A phenylalanine on a surface loop is the residue to keep your eye on. It belongs to our target, a bacterial MmcQ/YjbR family DNA-binding protein, and our binder, a nanobody, began with several side chains gathered around it. Every structure and outcome here was computed rather than measured, with each replacement judged by how a structure prediction model scored the interface.

The target: MHFDDLRAYLQSKAGTFEDFPFGPEPLVAKVRGKMFALVSFRKSPLRISLKCDPNYAIVLRETYPAIQAGYHLNKRHWNTVTLDGSIPEEEVLKMIDQSYKLVVKSLPKAQQQNLESSQ

The starting nanobody: QVQLVESGGGVVQPGRSLRLSCAASGFISSFAYLGWYRQAPGKQRELVASINVEGGYTNYADSVKGRFTISRDNSKNTMYLQMNSLKPEDTAVYYCATVTPEELEAGGYAHWGQGTQVTVSS

A model of the two together, with the target as the first chain:
């Protein structure tokens, strides 16, 4: 998966903003001020950090060598996925969708409803 | 509550060096990112340098690459900015900033110092 394709998919999520708070990288994708993805893209392969249910995060790490506990993030709630081709792109997109949904669920309910009506 | 105190600012001639320090009230080894920002009069605050704590990766603004070095001393809970070959364009208030892994979910720095003035003039 190329960075431009990954970036376009992140941007397709309702209410997404890009930010670079720590320098030229990583890219931080936010919804309503909350981060749902962090992308390291200056070196190959790409790495993306995503929020995940804590129990399922452990299952994913045990299943995929390319998935590790969130790099520089809360390791209970975040995974870092190395996009080295060992994980099908469809599965990566599902993990992005799940991260986005988890972060949206943490928003005030009025903001959740605004995002749903915008889809 | 994390408190950050900058020191080491001052007035210097172009071409000289300064070292800024940022003392933290907590353990800097427990943060996700450490950073230095600066704000010149009439300009927006801009990132100067940052450290990803776990990986040890550093980032620099293009305008300071090769002249400035960010570093840390975990035993003193202090981060530093070594500023060499200073130019008048480096004149600004310099701020240190940090964020914990837990706070990073907001996607940015959470704690800021009060700032220290650096003035480079002949």
């Amino acid at each position: 998966m190329h960075f431009d394709d990954l970036r376009a998919y992140l941007q397709s999520k309702a209410g997404t903003f890009e930010d670079f708070p720590f320098g030229p990288e990583p890219l931080v994708a936010k919804v309503r001020g909350k981060m749902f993805a962090l992308v390291s893209f200056r070196k190959s392969p790409l790495r993306i950090s995503l929020k995940c249910d804590p129990n399922y995060a452990i299952v994913l790490r045990e299943t995929y060598p390319a998935i590790q506990a969130g790099y520089h993030l809360n390791k209970r709630h975040w995974n870092t996925v190395t996009l080295d081709g060992s994980i099908p792109e469809e599965e990566v997109l599902k993990m992005i969708d799940q991260s986005y949904k988890l972060v949206v669920k943490s928003l005030p309910k009025a903001q959740q409803q605004n995002l749903e009506s915008s889809q | 509550q994390v408190q950050l105190v900058e020191s080491g600012g001052g007035v210097v001639q172009p071409g000289r060096s300064l070292r800024l320090s940022c003392a933290a009230s907590g353990f800097i080894s427990s943060f996700a990112y450490l950073g230095w920002y600066r704000q010149a009069p009439g300009k927006q605050r801009e990132l100067v340098a940052s450290i990803n704590v776990e990986g040890g990766y550093t980032n620099y603004a293009d305008s300071v690459k090769g002249r400035f070095t960010i570093s840390r001393d975990n035993s003193k809970n202090t981060m530093y900015l070594q500023m060499n070959s200073l130019k008048p364009e480096d004149t600004a208030v310099y701020y240190c900033a940090t964020v914990t892994p837990e706070e990073l979910e907001a996607g940015g720095y959470a704690h800021w110092g009060q700032g220290t003035q650096v003035t480079v003039s002949s």

Numbering runs sequentially along each chain, without an antibody scheme. The phenylalanine is target F22, and the site also took in a second loop around H72 and strand residues including K30, K51 and W78. Each variant was made from the best design so far, which we will call the template.

## Variant 1: G55L and Y109F

We begin with two replacements in the binder. G55, in CDR2, only grazed target Y71, while Y109, in CDR3, rested against target F22. With G55L and Y109F together, predicted binding was improved, and this became the template.

F109 kept the contact with F22, and L55 brushed target H72. Binder E54 lost its hydrogen bond to the H72 backbone and its salt bridge with target K75. These contacts did not explain the gain, and this variant alone could not assign it to either replacement.

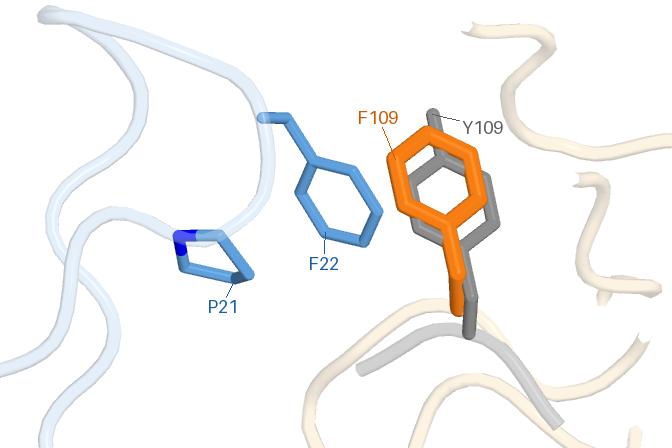
Y109F beside target P21 and F22, with the old side chain in gray, the new one in orange and target residues in blue. The close-ups each come from a single predicted structure, whose polar contacts are dashed; the discussion ignores those that don't recur across predictions.

## Variant 2: G107R

Binder G107, in CDR3, made a hydrogen bond from its backbone to target K30. G107R put a long, positive side chain there, and the variant scored far below the template. The model could not place it confidently. Arginine may have crowded the target or been repelled by the lysine.

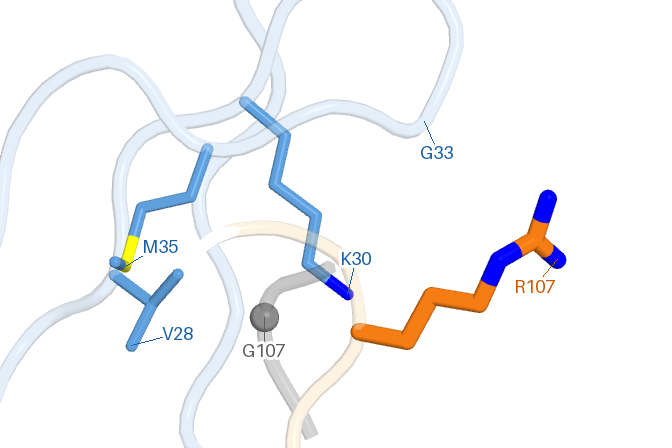
G107R laid onto the template's pose, near target V28, K30, G33 and M35.

## Variant 3: G107I

What about an uncharged residue at that backbone contact with target K30? With G107I, predicted binding was much weaker, and no reliable complex emerged. Charge alone therefore seemed an insufficient explanation, which pointed toward size or backbone shape.

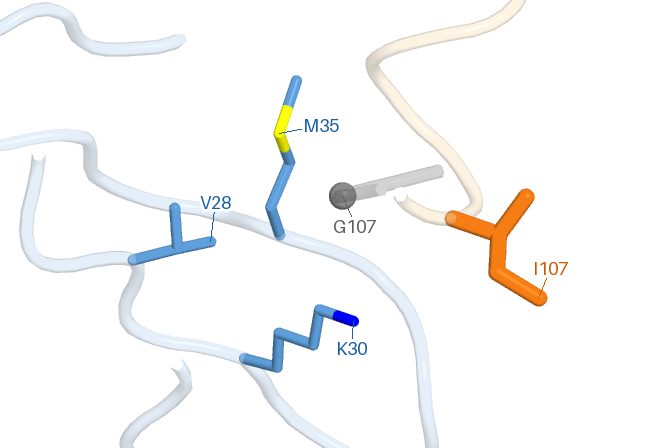
G107I with target V28, K30 and M35.

## Variant 4: G107S and G108D

Here G107S added a small side chain at the contact with target K30, and G108D replaced a glycine that skimmed target P21 and F22. The pair was predicted to diminish binding greatly, and the binder's position was left uncertain. Glycine permits backbone angles that other residues resist, so CDR3 may have lost its shape, though either replacement could have been responsible.

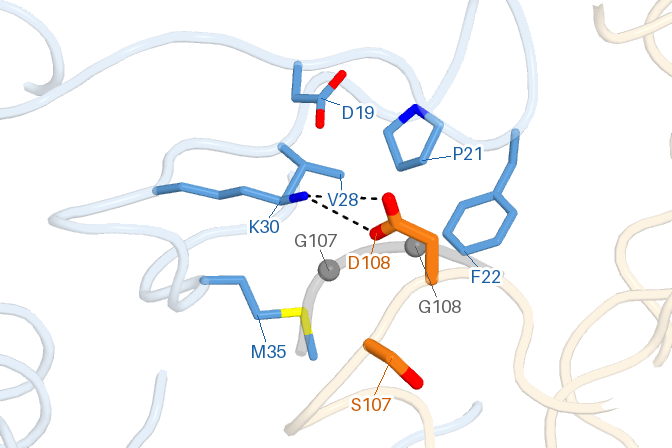
G107S and G108D among target D19, P21, F22, V28, K30 and M35.

## Variant 5: G107Y

G107Y offered an aromatic ring where the glycine backbone met target K30. It scored far below the template, with no trustworthy arrangement of the two proteins. A ring can lie along a lysine side chain, but here there was probably no room for one.

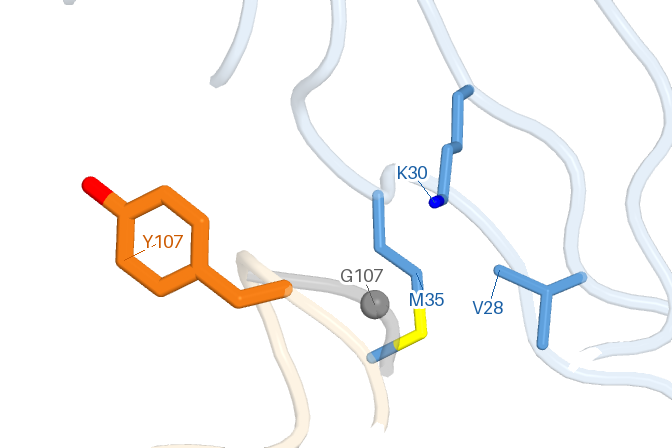
G107Y superimposed on the template's pose, beside target V28, K30 and M35.

## Variant 6: N59Q

Now let us turn to CDR2. Binder N59 hydrogen-bonded to the backbone of target F22 and E25, lay against G23 and P24, and also bonded to R42. N59Q lengthened its side chain by one carbon. Predicted binding was stronger, and Q59 was carried forward.

Glutamine kept the backbone bonds and extended its packing to E25, while giving up R42. The longer reach seemed to fit the same amide group more snugly along this target loop.

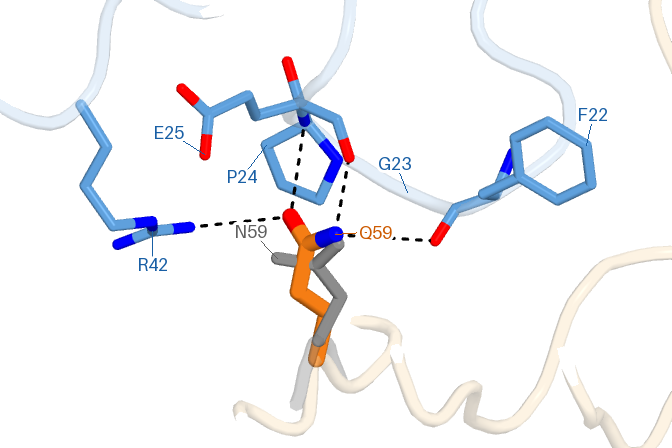
N59Q alongside target F22, G23, P24, E25 and R42.

## Variant 7: Q59N and G108D

Q59N shortened the amide lying along target F22 to E25, and G108D put an acid in place of the glycine at the edge of target P21 and F22. This variant scored below the template.

N59 no longer packed against E25, and D108 sat near the like charge of target D19. Elsewhere, binder E54, P101 and E105 gained contacts while L104 lost some. Undoing N59Q could account for the decline, so any added cost from repulsion remained uncertain.

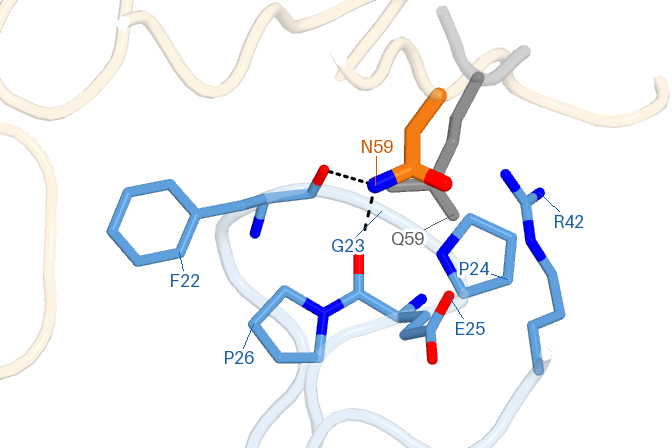
Q59N with the target loop from F22 to P26, and R42.

## Variant 8: A32M and Y33R

In CDR1, binder A32 sat against target H72, and Y33 against F22 and P26. A32M enlarged the first, and Y33R gave the second a positive charge. Predicted binding was sharply reduced, and the model settled on no dependable pose. Crowding at H72 and loss of aromatic packing at F22 were both plausible, and the pair did not separate them.

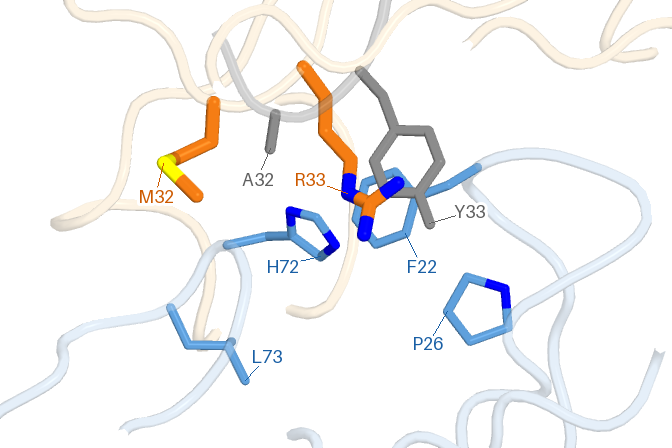
A32M and Y33R near target F22, P26, H72 and L73.

## Variant 9: Y57F and L104V

Y57F removed the CDR2 hydroxyl that bonded to target E25. L104V shortened a CDR3 side chain that reached target F22, L38, H72 and L73. Together they gave weaker predicted binding.

F57 had no lasting contact, and V104 reached only F22 and L73. Several neighboring contacts shifted too. The missing hydrogen bond, the thinner hydrophobic packing, or both may have caused the drop.

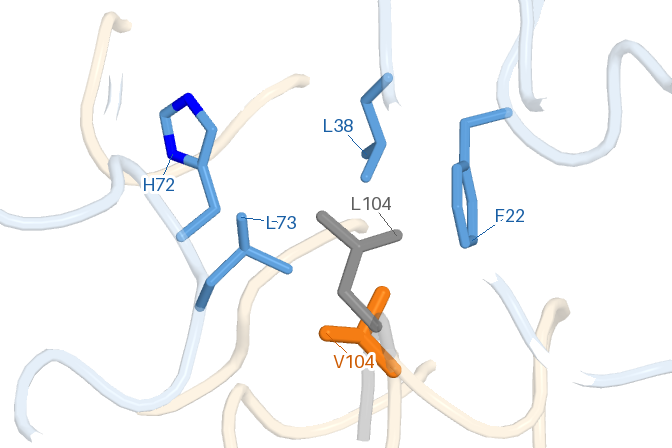
L104V facing target F22, L38, H72 and L73.

## Variant 10: E54L

Binder E54, in CDR2, leaned on target H72 and hydrogen-bonded to it. E54L substituted a hydrophobic side chain of similar size. The result scored far below the template and yielded no convincing pose. Leucine's side chain cannot form hydrogen bonds, which suggested that this part of the target favored a polar partner.

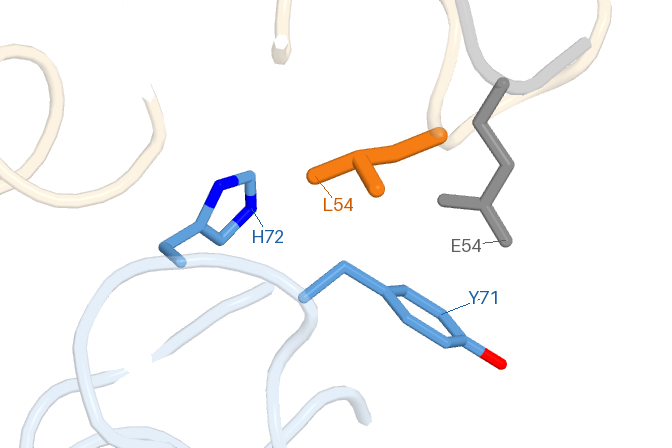
E54L next to target Y71 and H72.

## Variant 11: E105D

E105D kept the charge but shortened a CDR3 residue that packed against target W78 and hydrogen-bonded to it. This replacement was predicted to diminish binding.

D105 retained the hydrogen bond, and even showed a salt bridge with target K51 and a backbone bond with M35. However, the packing on W78 disappeared, as did contacts made by binder Y33, S50 and Y57. Glutamate's extra carbon may have mattered more than the added polar contacts.

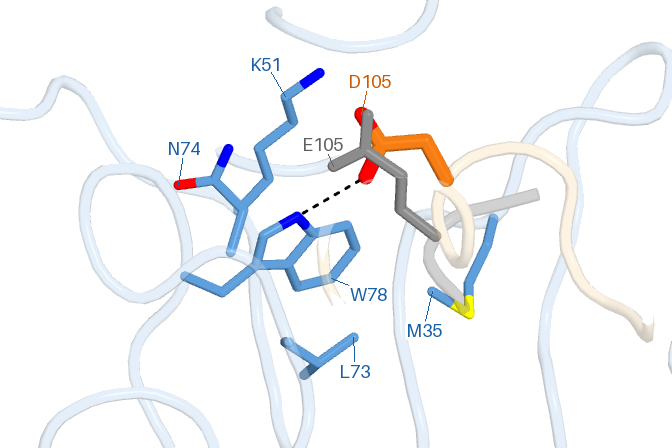
E105D among target M35, K51, L73, N74 and W78.

## Variant 12: F109Y

F109Y returned a hydroxyl to the binder ring lying against target F22. Predicted binding was reduced.

Tyrosine still touched F22, but binder S50 lost its packing there and Q59 lost its bond to the F22 backbone. This single replacement showed that the model preferred phenylalanine at 109, perhaps because a hydroxyl fitted poorly in the hydrophobic cluster. The contribution of G55L remained unknown.

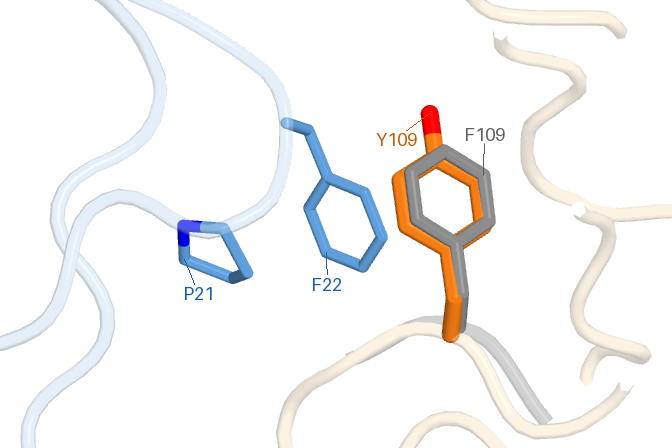
F109Y beside target P21 and F22.

## Variant 13: G107D

G107D placed a negative charge on the residue whose backbone bonded to the positive target K30. Predicted binding was far weaker, and the complex could not be modelled with confidence. Even a complementary charge did not substitute for glycine, consistent with a need for its small size or backbone freedom.

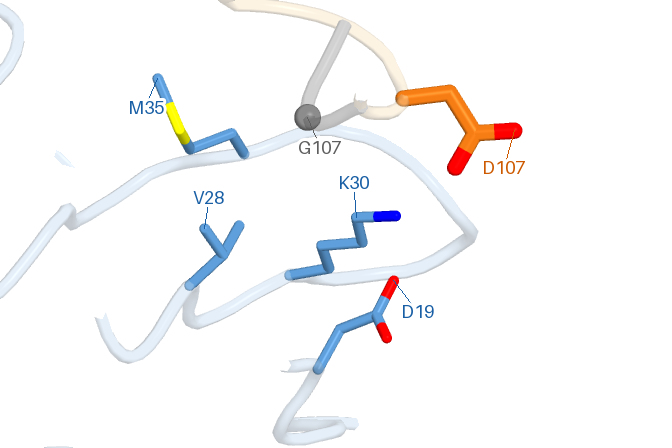
G107D laid onto the template's pose, with target D19, V28, K30 and M35.

## Variant 14: Q59I

Binder Q59 packed along target G23, P24 and E25 and bonded to the backbone of F22 and E25. Q59I exchanged its amide for a branched hydrocarbon, and the variant scored far below the template.

Isoleucine still lay against G23 and P24, but the backbone bonds and E25 packing were gone, along with binder Y57's bond to E25. Since asparagine and glutamine both made those backbone bonds, the amide was probably central to this position.

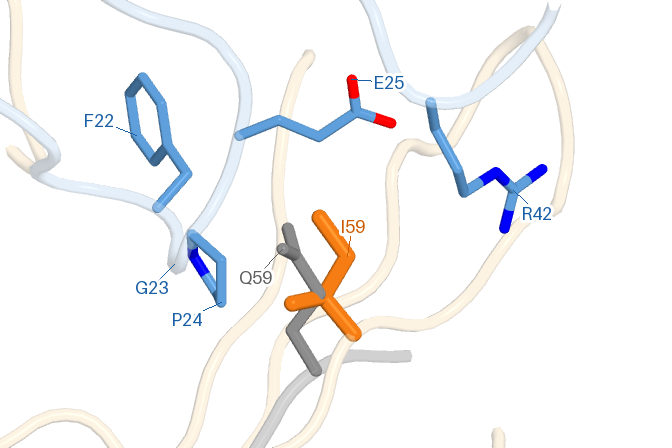
Q59I alongside target F22, G23, P24, E25 and R42.

## Variant 15: N52A

Binder N52, in CDR2, had bonded to target H72 in the starting design but held no consistent contact in the template. N52A trimmed it to a methyl group. The replacement was predicted to boost binding, and it joined the template.

A52 itself only brushed H72. Around it, binder Y33 gained packing on H72, and E54 traded its earlier H72 bond for one to that residue's backbone, plus a salt bridge with target K75. Binder S50 and Y57 lost contacts. The smaller residue may have let its neighbors settle against the histidine loop.

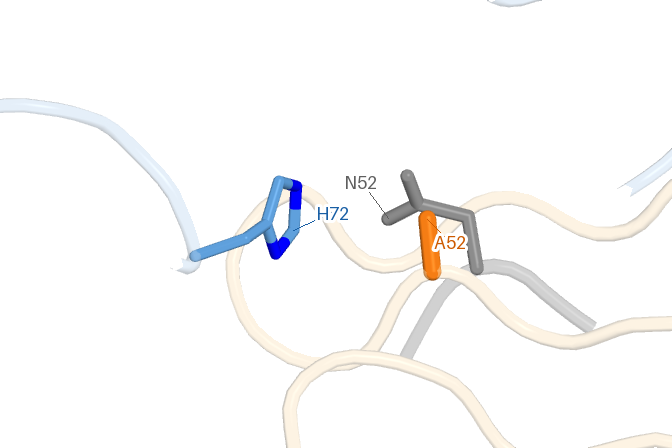
N52A near target H72.

## Variant 16: Y33K

Binder Y33 now touched target F22, P26 and H72, spanning both loops. Y33K replaced its ring with a flexible, charged chain. Predicted binding was greatly reduced.

Lysine reached only F22, and binder E54, V99 and P101 lost packing on target Y71, F22 and H72, respectively. The broad ring had likely braced the interface between the loops.

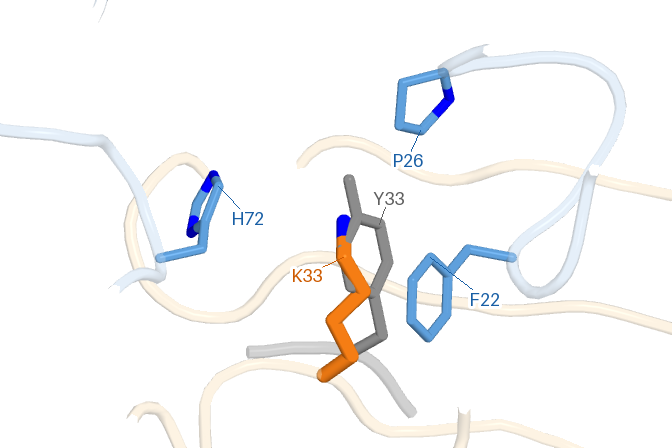
Y33K with target F22, P26 and H72.

## Variant 17: E54F and P101M

E54F replaced the acid that lay against target Y71 and H72, bonded to the H72 backbone and paired with K75. P101M replaced a CDR3 proline resting on target H72 and L73. The variant scored far below the template, and its placement was unreliable. Losing the acid would fit the E54L result, although losing proline's rigidity may also have contributed.

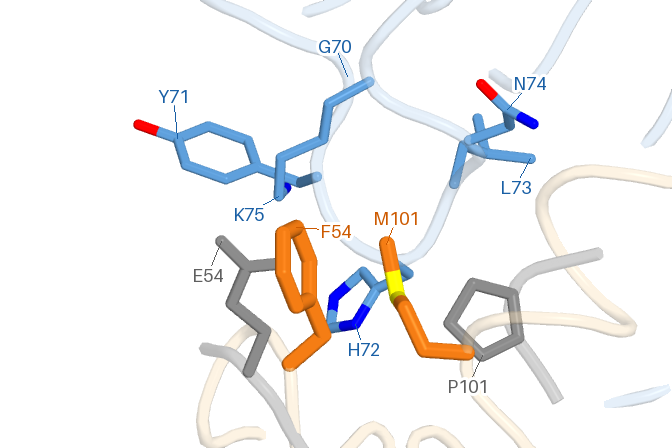
E54F and P101M superimposed on the template's pose, along the target loop from G70 to K75.

## The design and its target

The best design overall was variant 15: QVQLVESGGGVVQPGRSLRLSCAASGFISSFAYLGWYRQAPGKQRELVASIAVELGYTQYADSVKGRFTISRDNSKNTMYLQMNSLKPEDTAVYYCATVTPEELEAGGFAHWGQGTQVTVSS

It carried N52A, G55L, N59Q and Y109F, scored far above the starting nanobody, and had a confidently predicted interface.

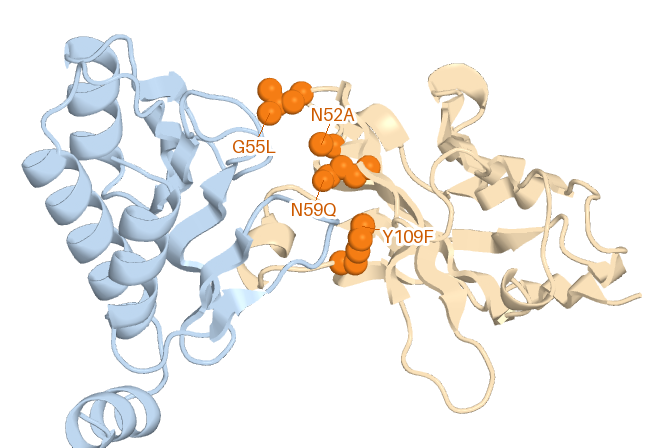
The whole final complex, with the target in pale blue, the binder in pale orange and side chains that differ from the start as orange spheres.

So what did this target want? Around target F22, the predictions favored a hydrophobic enclosure, supplied by binder Y33, L47, V99, L104 and F109, with tyrosine preferred over lysine at 33 and phenylalanine over tyrosine at 109. The backbone of the same target loop took hydrogen bonds from binder Y37, S50 and Q59. At 59, glutamine scored above asparagine and far above isoleucine.

At the target's H72 loop, the predictions favored a small alanine at binder position 52 and a glutamate at 54 within reach of target K75, with packing from binder A32, Y33, L55, P101 and L104. On the strands, they favored the full length of binder E105 against target W78, and glycine at 107 beside target K30.

The replacements to avoid, by these predictions, were those that put a side chain at binder position 107, a positive chain in place of the ring at 33, a hydrophobic residue at 54 or 59, or a shorter acid at 105.